Antibody Fv design against a Prevotellaceae DUF3127 domain-containing protein

The target is a DUF3127 domain-containing protein from Prevotellaceae, possibly one domain of it (residues unprefixed): MEFTGKIKVVLPEVSGTSSHGEWKSQQYVVETEEQYPKRLLFEVFGAEKIQQFDIHEGEKVTVSFDPTAREHEGKWFGSNRAWNIVKL

Starting Fv (heavy chain H: and light chain L:, each numbered sequentially): VH: QVQLKQSGAELMKPGASVKISCKATGYTFANYYMEWVKQRPGHGLEWIGEIYADDGTINYNEKFKGKATLTADTSSNTAYMQLSSLTSEDSAVYYCARDIDWKFPELDLDGMEFWGQGTSVTVSS VL: DIQLTQSPASLSASVGETVTITCRASGNIGKRLAWYQQKQGKSPQLLVYNANYLADGVPSRFSGSGSGTQYSLKINSLQPEDFGNYYCQHVDNGSSTFGGGTKLELK

Predicted starting complex, target first:
């Protein structure tokens, strides 16, 4: 899926340790430039990807992402993980 | 439907190198770790390492550093494992397997949910 | 270095019986343990992840349990398709440990 808009929020990085080793993720809010704006909360997973994409508040981007959800212990967890960012 | 299709059996000479492929279909290849596992007759299963195709992050079992090299090609949805300096101890069936989940910050799920059919490597004199 | 010890190494049972296979870790692994079934000439298949959660499509006659260093796979009312090899697995910080396996045979 794709979403095009202007980066509204850069949230703080989060990190931890798993059986795959140390991980890092960062979430962003992107907003469309239309009469009734829509917002997408998306994530970039991995320290190298976060650095590579180098996303800043106010930038115009197209986000390519995969929406997903998983149930665990009666709760649903969901994410919009970006696999590509194109700066406009 | 998730499917992992591995390359065919290899008959190799000592000292050579071999590259095994694992073509993924039915899911977003870049979002999951791809695992590699060795199985020798009578020796059970050994974890070789994993690759996260999205950013190229690799974790190796220390035992296989210098022996195995993991790569991934997101344009073809294919993971690769190269084995170098082959010896008779490298004769085995090698599996690729997709990790059970993409990473949530609050979840740490571990398991190899989908497996390739295996690639037999035989190293002869 | 975590080592996994499976027991028994071999088990004979009849269709309809209930069996339990154990996996002991040399240190606390915090339920980071998976169980796999491998039938002769086939790839392994995931049964249980994170000690006690069934993988998709796994029959409810399978269950995993345990914590700390002691883990078990229970198979209620064995079916003909349940015979084969069973492996536990833990991956921790670039180390991979599978148990030695348990062969489950028709009696």
């Amino acid at each position: 899926m794709e979403f095009t808009g202007k980066i509204k929020v850069v949230l703080p990085e989060v990190s931890g340790t798993s059986s795959h080793g140390e991980w890092k993720s960062q979430q962003y809010v992107v907003e469309t430039e239309e009469q009734y704006p829509k917002r997408l909360l998306f994530e970039v997973f991995g320290a190298e990807k976060i650095q590579q994409f180098d996303i800043h508040e106010g930038e115009k981007v197209t986000v390519s992402f995969d929406p997903t959800a998983r149930e665990h212990e009666g709760k649903w967890f969901g994410s919009n993980r970006a696999w590509n960012i194109v700066k406009l | 439907q998730v499917q992992l299709k591995q390359s065919g059996a290899e008959l190799m000479k000592p000292g050579a190198s071999v590259k095994i492929s694992c073509k993924a279909t039915g899911y977003t290849f870049a979002n999951y770790y791809m695992e590699w596992v060795k199985q020798r007759p009578g020796h059970g299963l050994e974890w070789i390492g994993e690759i996260y195709a999205d950013d190229g992050t690799i974790n190796y079992n220390e035992k296989f550093k210098g022996k195995a090299t993991l790569t991934a090609d997101t344009s073809s949805n294919t993971a690769y494992m190269q084995l170098s300096s082959l010896t008779s101890e490298d004769s085995a069936v090698y599996y690729c397997a997709r990790d059970i989940d993409w990473k949530f910050p609050e979840l740490d799920l571990d398991g190899m949910e989908f497996w390739g059919q295996g690639t037999s490597v035989t190293v002869s004199s | 270095d975590i080592q996994l010890t499976q027991s028994p190494a071999s088990l004979s049972a009849s269709v309809g019986e209930t069996v339990t296979i154990t996996c002991r870790a040399s240190g606390n692994i915090g339920k980071r343990l998976a169980w796999y079934q491998q039938k002769q000439g086939k790839s392994p298949q995931l049964l249980v992840y994170n000690a006690n959660y069934l993988a998709d499509g796994v029959p409810s006659r399978f269950s995993g349990s345990g914590s700390g260093t002691q883990y078990s796979l229970k198979i209620n009312s064995l079916q003909p398709e349940d015979f084969g090899n069973y492996y536990c697995q833990h991956v921790d910080n670039g180390s991979s440990t599978f148990g030695g396996g348990t062969k489950l045979e028709l009696k």

All structures and binding effects described here are computed predictions, and none has been measured.

The first candidate combines H:Y33->D in CDR-H1 with H:F104->S and H:L109->R in CDR-H3. In the starting design, H:Y33 rests against target H20, H:F104 lies over R70, F77, G78 and S79, and H:L109 touches R70. Predicted binding is weaker, so the starting design remains the parent sequence. The candidate cannot be placed reliably on the target, which leaves its contacts unknown. Removing aromatic rings and putting a positive charge near R70 could both hurt, but their effects cannot be separated.

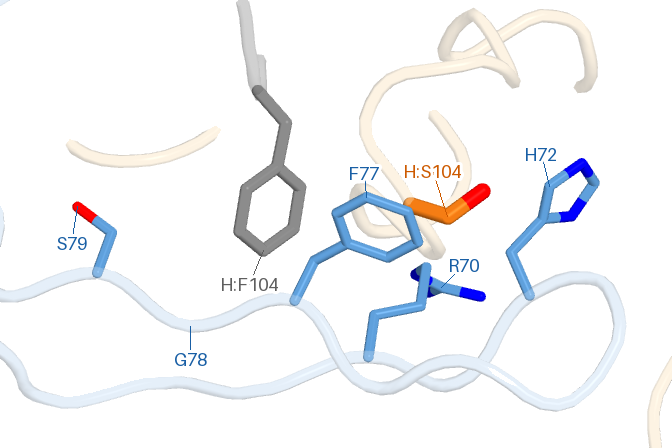
H:F104->S laid onto the parent's pose near R70, H72, F77, G78 and S79, with the old side chain gray, the new one orange and target residues blue. Only one of the repeated predictions is pictured each time, with dashes for its possible hydrogen bonds; some don't hold up in repeat predictions, and the text doesn't count them.

H:I100->V shortens a CDR-H3 residue whose backbone hydrogen bonds to R70. Predicted binding is about the same, and the change is not kept. Valine only grazes R70, while H:P105 loses contact with W23 and H:D108 with S18. These particular contacts seem to count for little here.

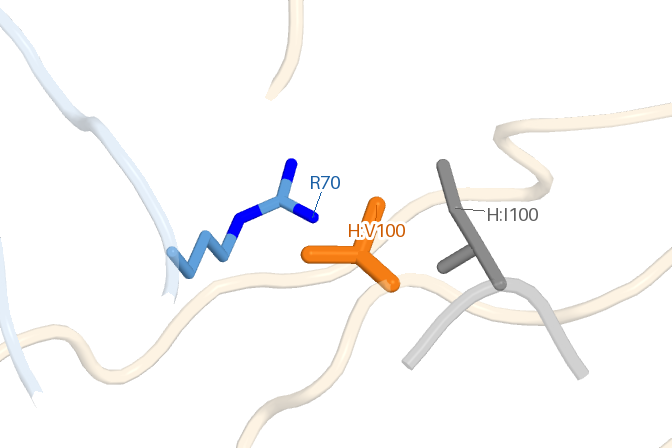
H:I100->V beside target R70.

In CDR-H1, H:T28->R replaces a threonine that sits against D66. Predicted binding is stronger, and this candidate becomes the parent sequence. The arginine forms a salt bridge with D66 and also reaches W83. A long, positive side chain probably suits this pairing of an acid and an aromatic ring, enough to offset lost hydrogen bonds from H:I100 to R70 and H:D110 to S19, and a close approach of the positive H:K103 to R81.

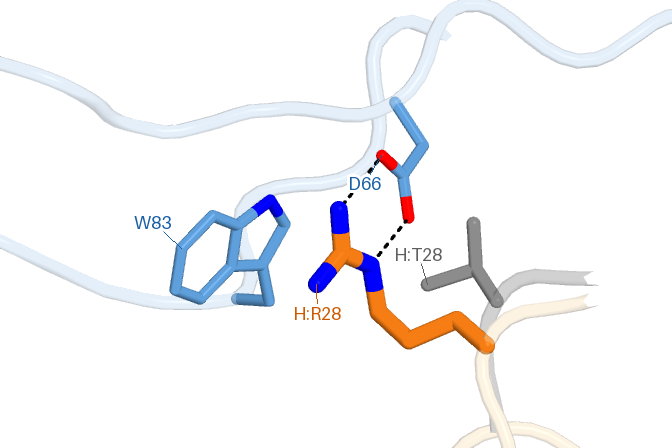
H:T28->R with target D66 and W83.

L:R32->K exchanges one positive residue for another in CDR-L1, where the arginine only brushes T17, S18 and S19. The result is essentially unchanged predicted binding, so arginine stays. Lysine makes marginal contact with S19, H:D110 regains its hydrogen bond to S19, and H:K103 no longer brings its charge close to R81. The small shifts apparently add up to no net benefit.

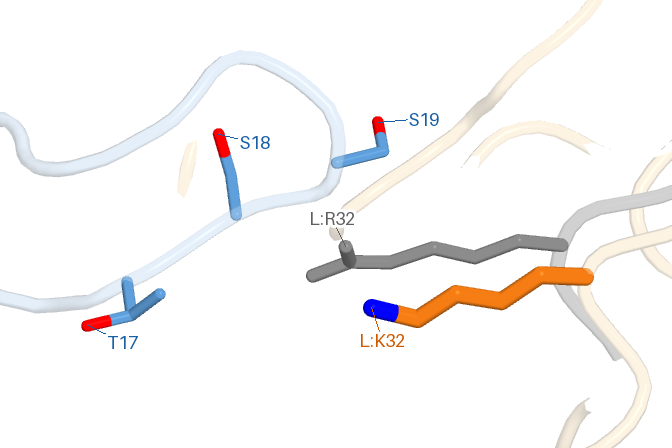
L:R32->K near target T17, S18 and S19.

The next candidate carries H:N31->F, H:Y33->W and H:K103->F. Beforehand, H:N31 in CDR-H1 scarcely reaches D66, and H:Y33 lies against H20. H:K103 in CDR-H3 touches F45 and R81 and hydrogen bonds to R81 through its backbone, with the like charges close together. Predicted binding is much stronger, and all three changes enter the parent sequence.

H:F31 now lies against R81 and W83, H:W33 keeps the H20 contact, and H:F103 meets T68 and R81 with the backbone bond intact. H:W102 adds a backbone hydrogen bond to R81, and H:D110 bonds to S19. Flanking R81 with aromatic rings while removing a repelling charge is a plausible explanation, although no single change can be credited.

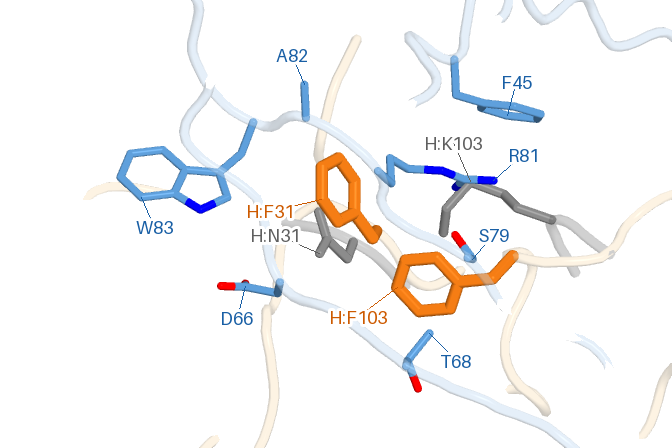
H:K103->F and H:N31->F among target F45, D66, T68, S79, R81, A82 and W83.

H:R28->F, H:E50->R and L:R32->N are tried together. In the parent sequence, H:R28 pairs with D66 and touches W83, H:E50 in CDR-H2 hydrogen bonds to H20, and L:R32 rests on S19. Binding is predicted to be weaker, and the set is dropped. H:F28 contacts D66 and W83 but cannot form a salt bridge, H:R50 touches H20 without the hydrogen bond, and L:N32 hardly reaches S19. H:N59 also loses its bond to the H20 backbone. These polar losses probably outweigh the gains, which include new H:D108 contacts with S18 and S19.

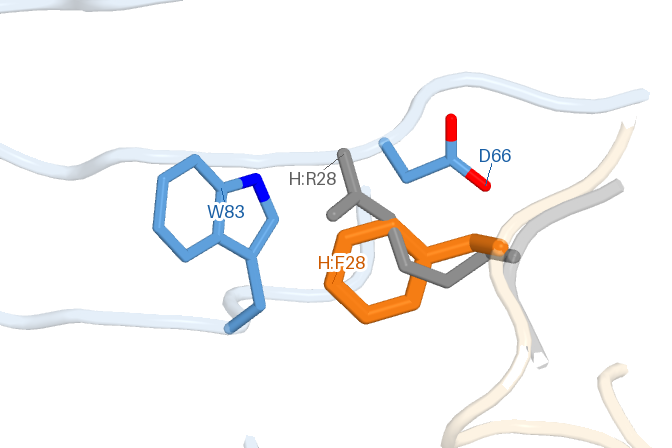
H:R28->F with target D66 and W83.

Another candidate joins H:R28->T, H:F103->Q and H:L109->D. The original residues contact D66 and W83, T68 and R81, and R70 and H72, respectively. It has weaker predicted binding, and the parent sequence stands. Yet each new residue finds polar partners: H:T28 hydrogen bonds to D66, H:Q103 to S79 and the D66 backbone, and H:D109 to H72, with a salt bridge to R70 as well. Polar groups must shed water to make such bonds, so they may not repay the loss of the H:R28 salt bridge and of hydrophobic surface.

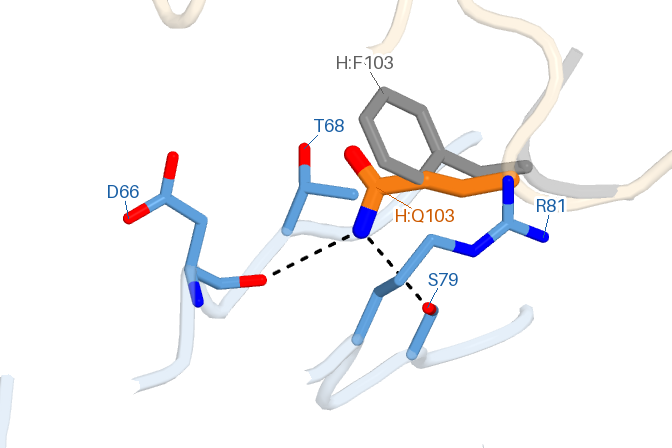
H:F103->Q with target D66, T68, S79 and R81.

H:R28->D comes with the CDR-H3 changes H:P105->L and H:E106->Q. H:R28 is the salt-bridge partner of D66, H:P105 sits against W23 and F45, and H:E106 only skims W23. Predicted binding is much weaker, and none of the changes is kept. H:D28 puts a negative charge beside D66, H:L105 retains the proline's partners, and H:Q106 grazes F77. The backbone bond from H:F103 to R81 disappears, as does the bond from H:D108 to the S19 backbone. Charge repulsion and a loop freed from proline's constraint may both contribute.

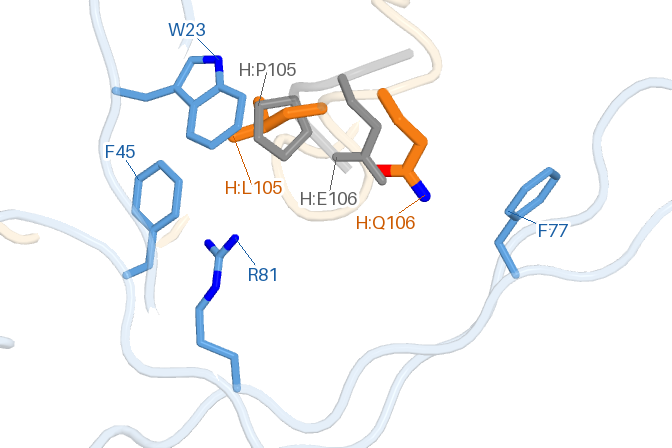
H:P105->L and H:E106->Q near target W23, F45, F77 and R81.

H:F104->P alters the residue that covers A69, R70, F77, G78 and S79. With proline, predicted binding is weaker, so phenylalanine is retained. Of that patch, H:P104 reaches only F77. Its neighbors also switch partners, with the H:D101 salt bridge moving from R70 to R81 and the H:F103 backbone bond from R81 to R70. The broad ring probably both covers the strand surface and helps seat the loop.

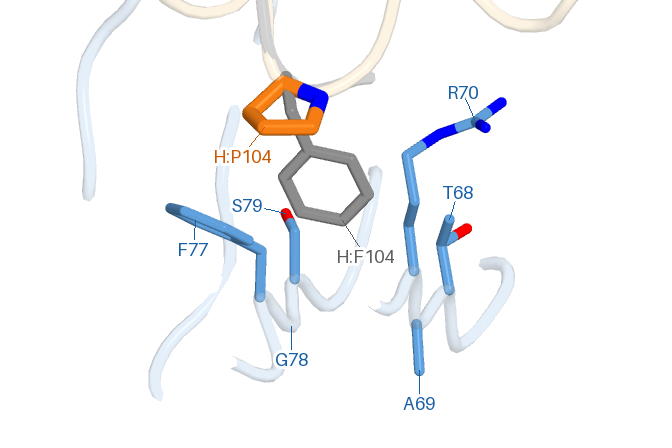
H:F104->P over target T68, A69, R70, F77, G78 and S79.

Further along CDR-H3, H:L107->F replaces a leucine in contact with H72 and F77. The candidate shows stronger predicted binding and becomes the parent sequence. Phenylalanine keeps those partners and extends to R70. A flat ring likely fits these aromatic and guanidinium groups better than leucine does, even though H:W102 loses contact with S18, H:F104 with A69 and L:Y53 with E73.

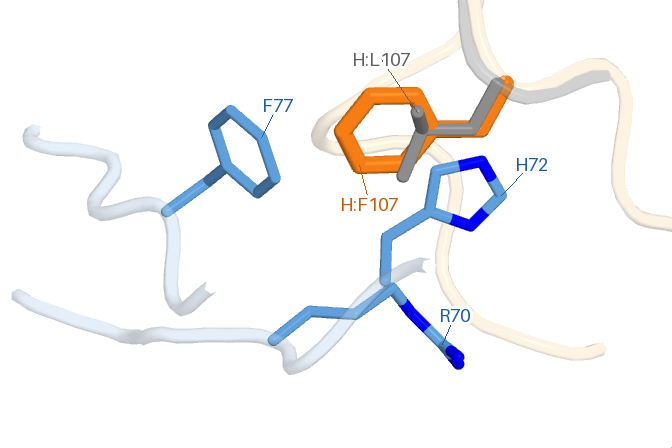
H:L107->F with target R70, H72 and F77.

H:D110->E lengthens an acidic CDR-H3 residue that touches S19 and hydrogen bonds to S19 and H20. Predicted binding hardly moves, and aspartate stays. Glutamate preserves these interactions and also leans on H20, which suggests that this target loop accommodates a carboxylate at either length.

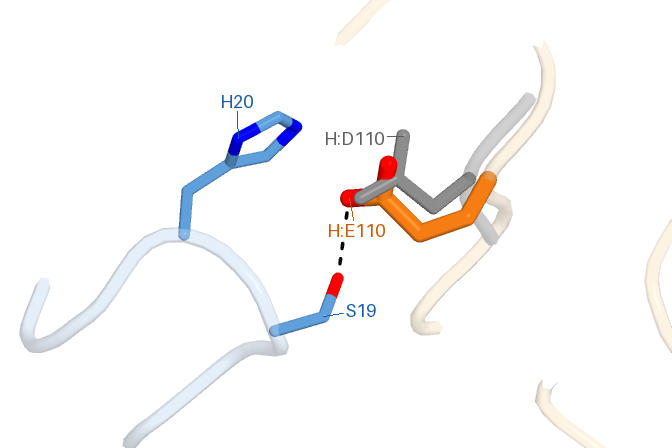
H:D110->E beside target S19 and H20.

H:L109->E puts an acid in place of the leucine lying against R70. Predicted binding comes out weaker, and the change is discarded. Glutamate forms a salt bridge with R70 and a hydrogen bond to H72, but the packing of both position H:109 and H:F107 against R70 is lost. In line with the earlier candidate containing aspartate here, nonpolar contact seems more useful than another charge pair, perhaps because H:D101 already supplies one to R70.

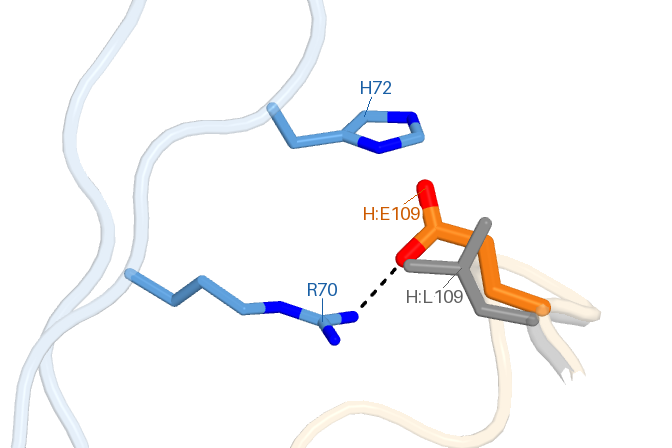
H:L109->E with target R70 and H72.

H:F104->L swaps the ring spanning R70, F77, G78 and S79 for a branched aliphatic side chain. This time predicted binding is much weaker, and the parent sequence is unchanged. Like proline, leucine contacts only F77. H:D101 loses its salt bridge to R70, H:R98 comes close to that like charge, and H:F103 loses its T68 contact and backbone bond to R81. Hydrophobicity alone appears insufficient, and the ring's size and shape probably support the surrounding interactions.

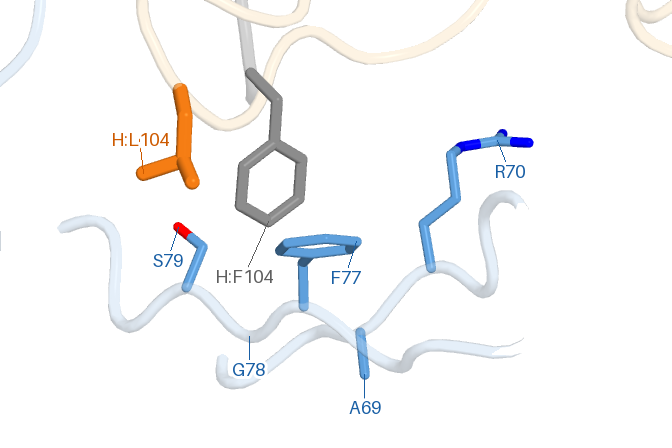
H:F104->L over target A69, R70, F77, G78 and S79.

Next door, H:F103->W enlarges the ring that rests on T68 and R81. Much weaker binding is predicted, so phenylalanine stays. Tryptophan keeps those contacts and the backbone bond to R81, and adds D66. Elsewhere, H:F104 gains T68 and H:D110 stops packing against S19. The contacts do not explain so large a loss, though the bulkier ring may fit only with strain.

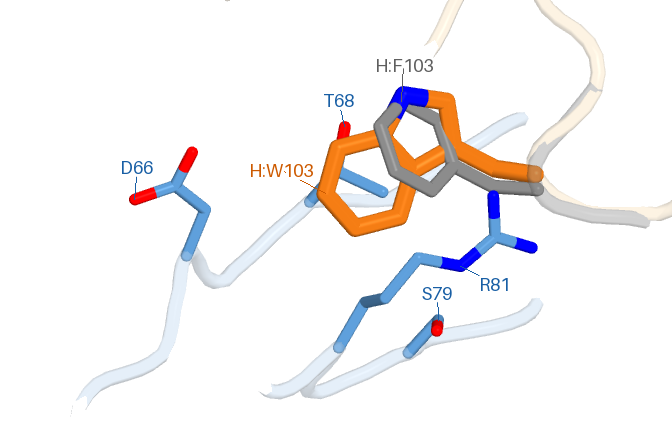
H:F103->W with target D66, T68, S79 and R81.

H:I100->A trims a residue that now makes only glancing contact with R70. Predicted binding is much weaker, and isoleucine is retained. Alanine has no steady target contact, H:D110 and L:R32 no longer pack against S19, and L:Y53 leaves H72. Since the losses span both antibody chains, isoleucine may brace the binding loops from within.

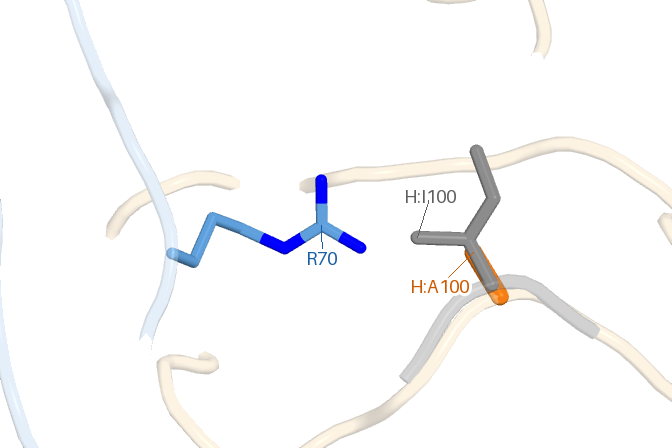
H:I100->A near target R70.

H:I100->V is then tried on the current parent sequence, where isoleucine just brushes R70. As before, predicted binding is about level, and the change is not adopted. Valine makes the same faint contact, and the rest of the interface is undisturbed. Taken with alanine, this suggests that the position needs branched hydrophobic bulk, which either isoleucine or valine can supply.

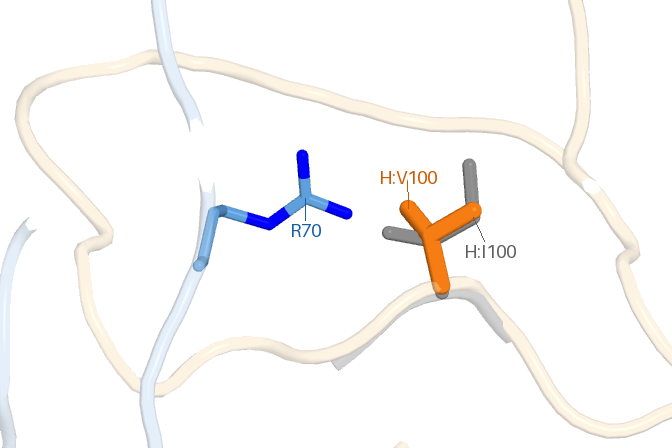
H:I100->V and target R70.

H:W33->T places a small polar residue where tryptophan lies against H20. The prediction is for weaker binding, so tryptophan remains. Threonine makes no lasting contact with the target, and H:N59 loses its hydrogen bond to the H20 backbone. A large ring here probably helps hold H20 among its polar partners.

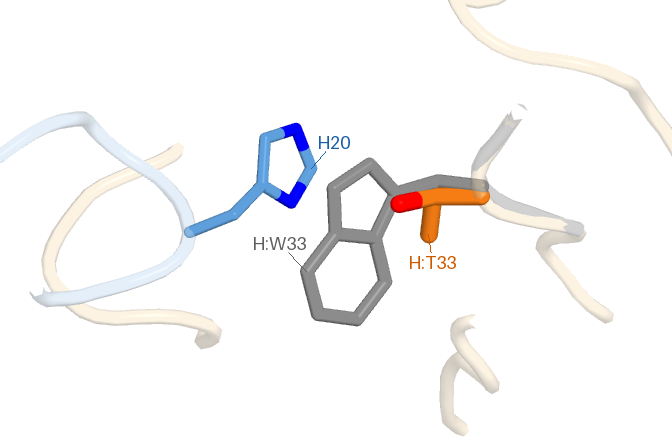
H:W33->T beside target H20.

The best design overall carries H:T28->R, H:N31->F, H:Y33->W, H:K103->F and H:L107->F. Its predicted binding is much stronger than that of the starting Fv, and its interface is modelled with confidence.

Its sequence is: VH: QVQLKQSGAELMKPGASVKISCKATGYRFAFYWMEWVKQRPGHGLEWIGEIYADDGTINYNEKFKGKATLTADTSSNTAYMQLSSLTSEDSAVYYCARDIDWFFPEFDLDGMEFWGQGTSVTVSS VL: DIQLTQSPASLSASVGETVTITCRASGNIGKRLAWYQQKQGKSPQLLVYNANYLADGVPSRFSGSGSGTQYSLKINSLQPEDFGNYYCQHVDNGSSTFGGGTKLELK

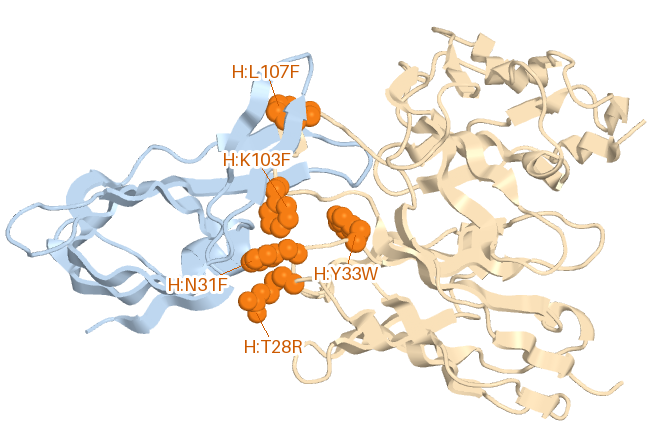
The whole final complex, with the target pale blue, the binder pale orange and side chains that differ from the start as orange spheres.

Against this target, the predictions favor an aromatic CDR-H3 laid across the strands: phenylalanine at H:103 against T68 and R81, at H:104 over R70 and F77 to S79, and at H:107 against R70, H72 and F77. Leucine at H:109 and isoleucine or valine at H:100 appear to support this arrangement. In CDR-H1 they favor arginine at H:28 for D66 and W83, and a large ring at H:33 for H20. Phenylalanine at H:31 covers R81 to W83, though it is never tested alone. The favored model also keeps polar contacts from H:E50, H:N59 and H:D99 to H20, from either acid at H:110 to S19 and H20, from H:D101 to R70 and from H:D54 to K49.

Single changes argue against leucine or proline at H:104, tryptophan at H:103, alanine at H:100, threonine at H:33 and glutamate at H:109, despite the salt bridge it forms. The combined changes suggest, less firmly, avoiding a negative charge beside D66, a positive charge beside R81, and the loss of H:E50 or H:P105.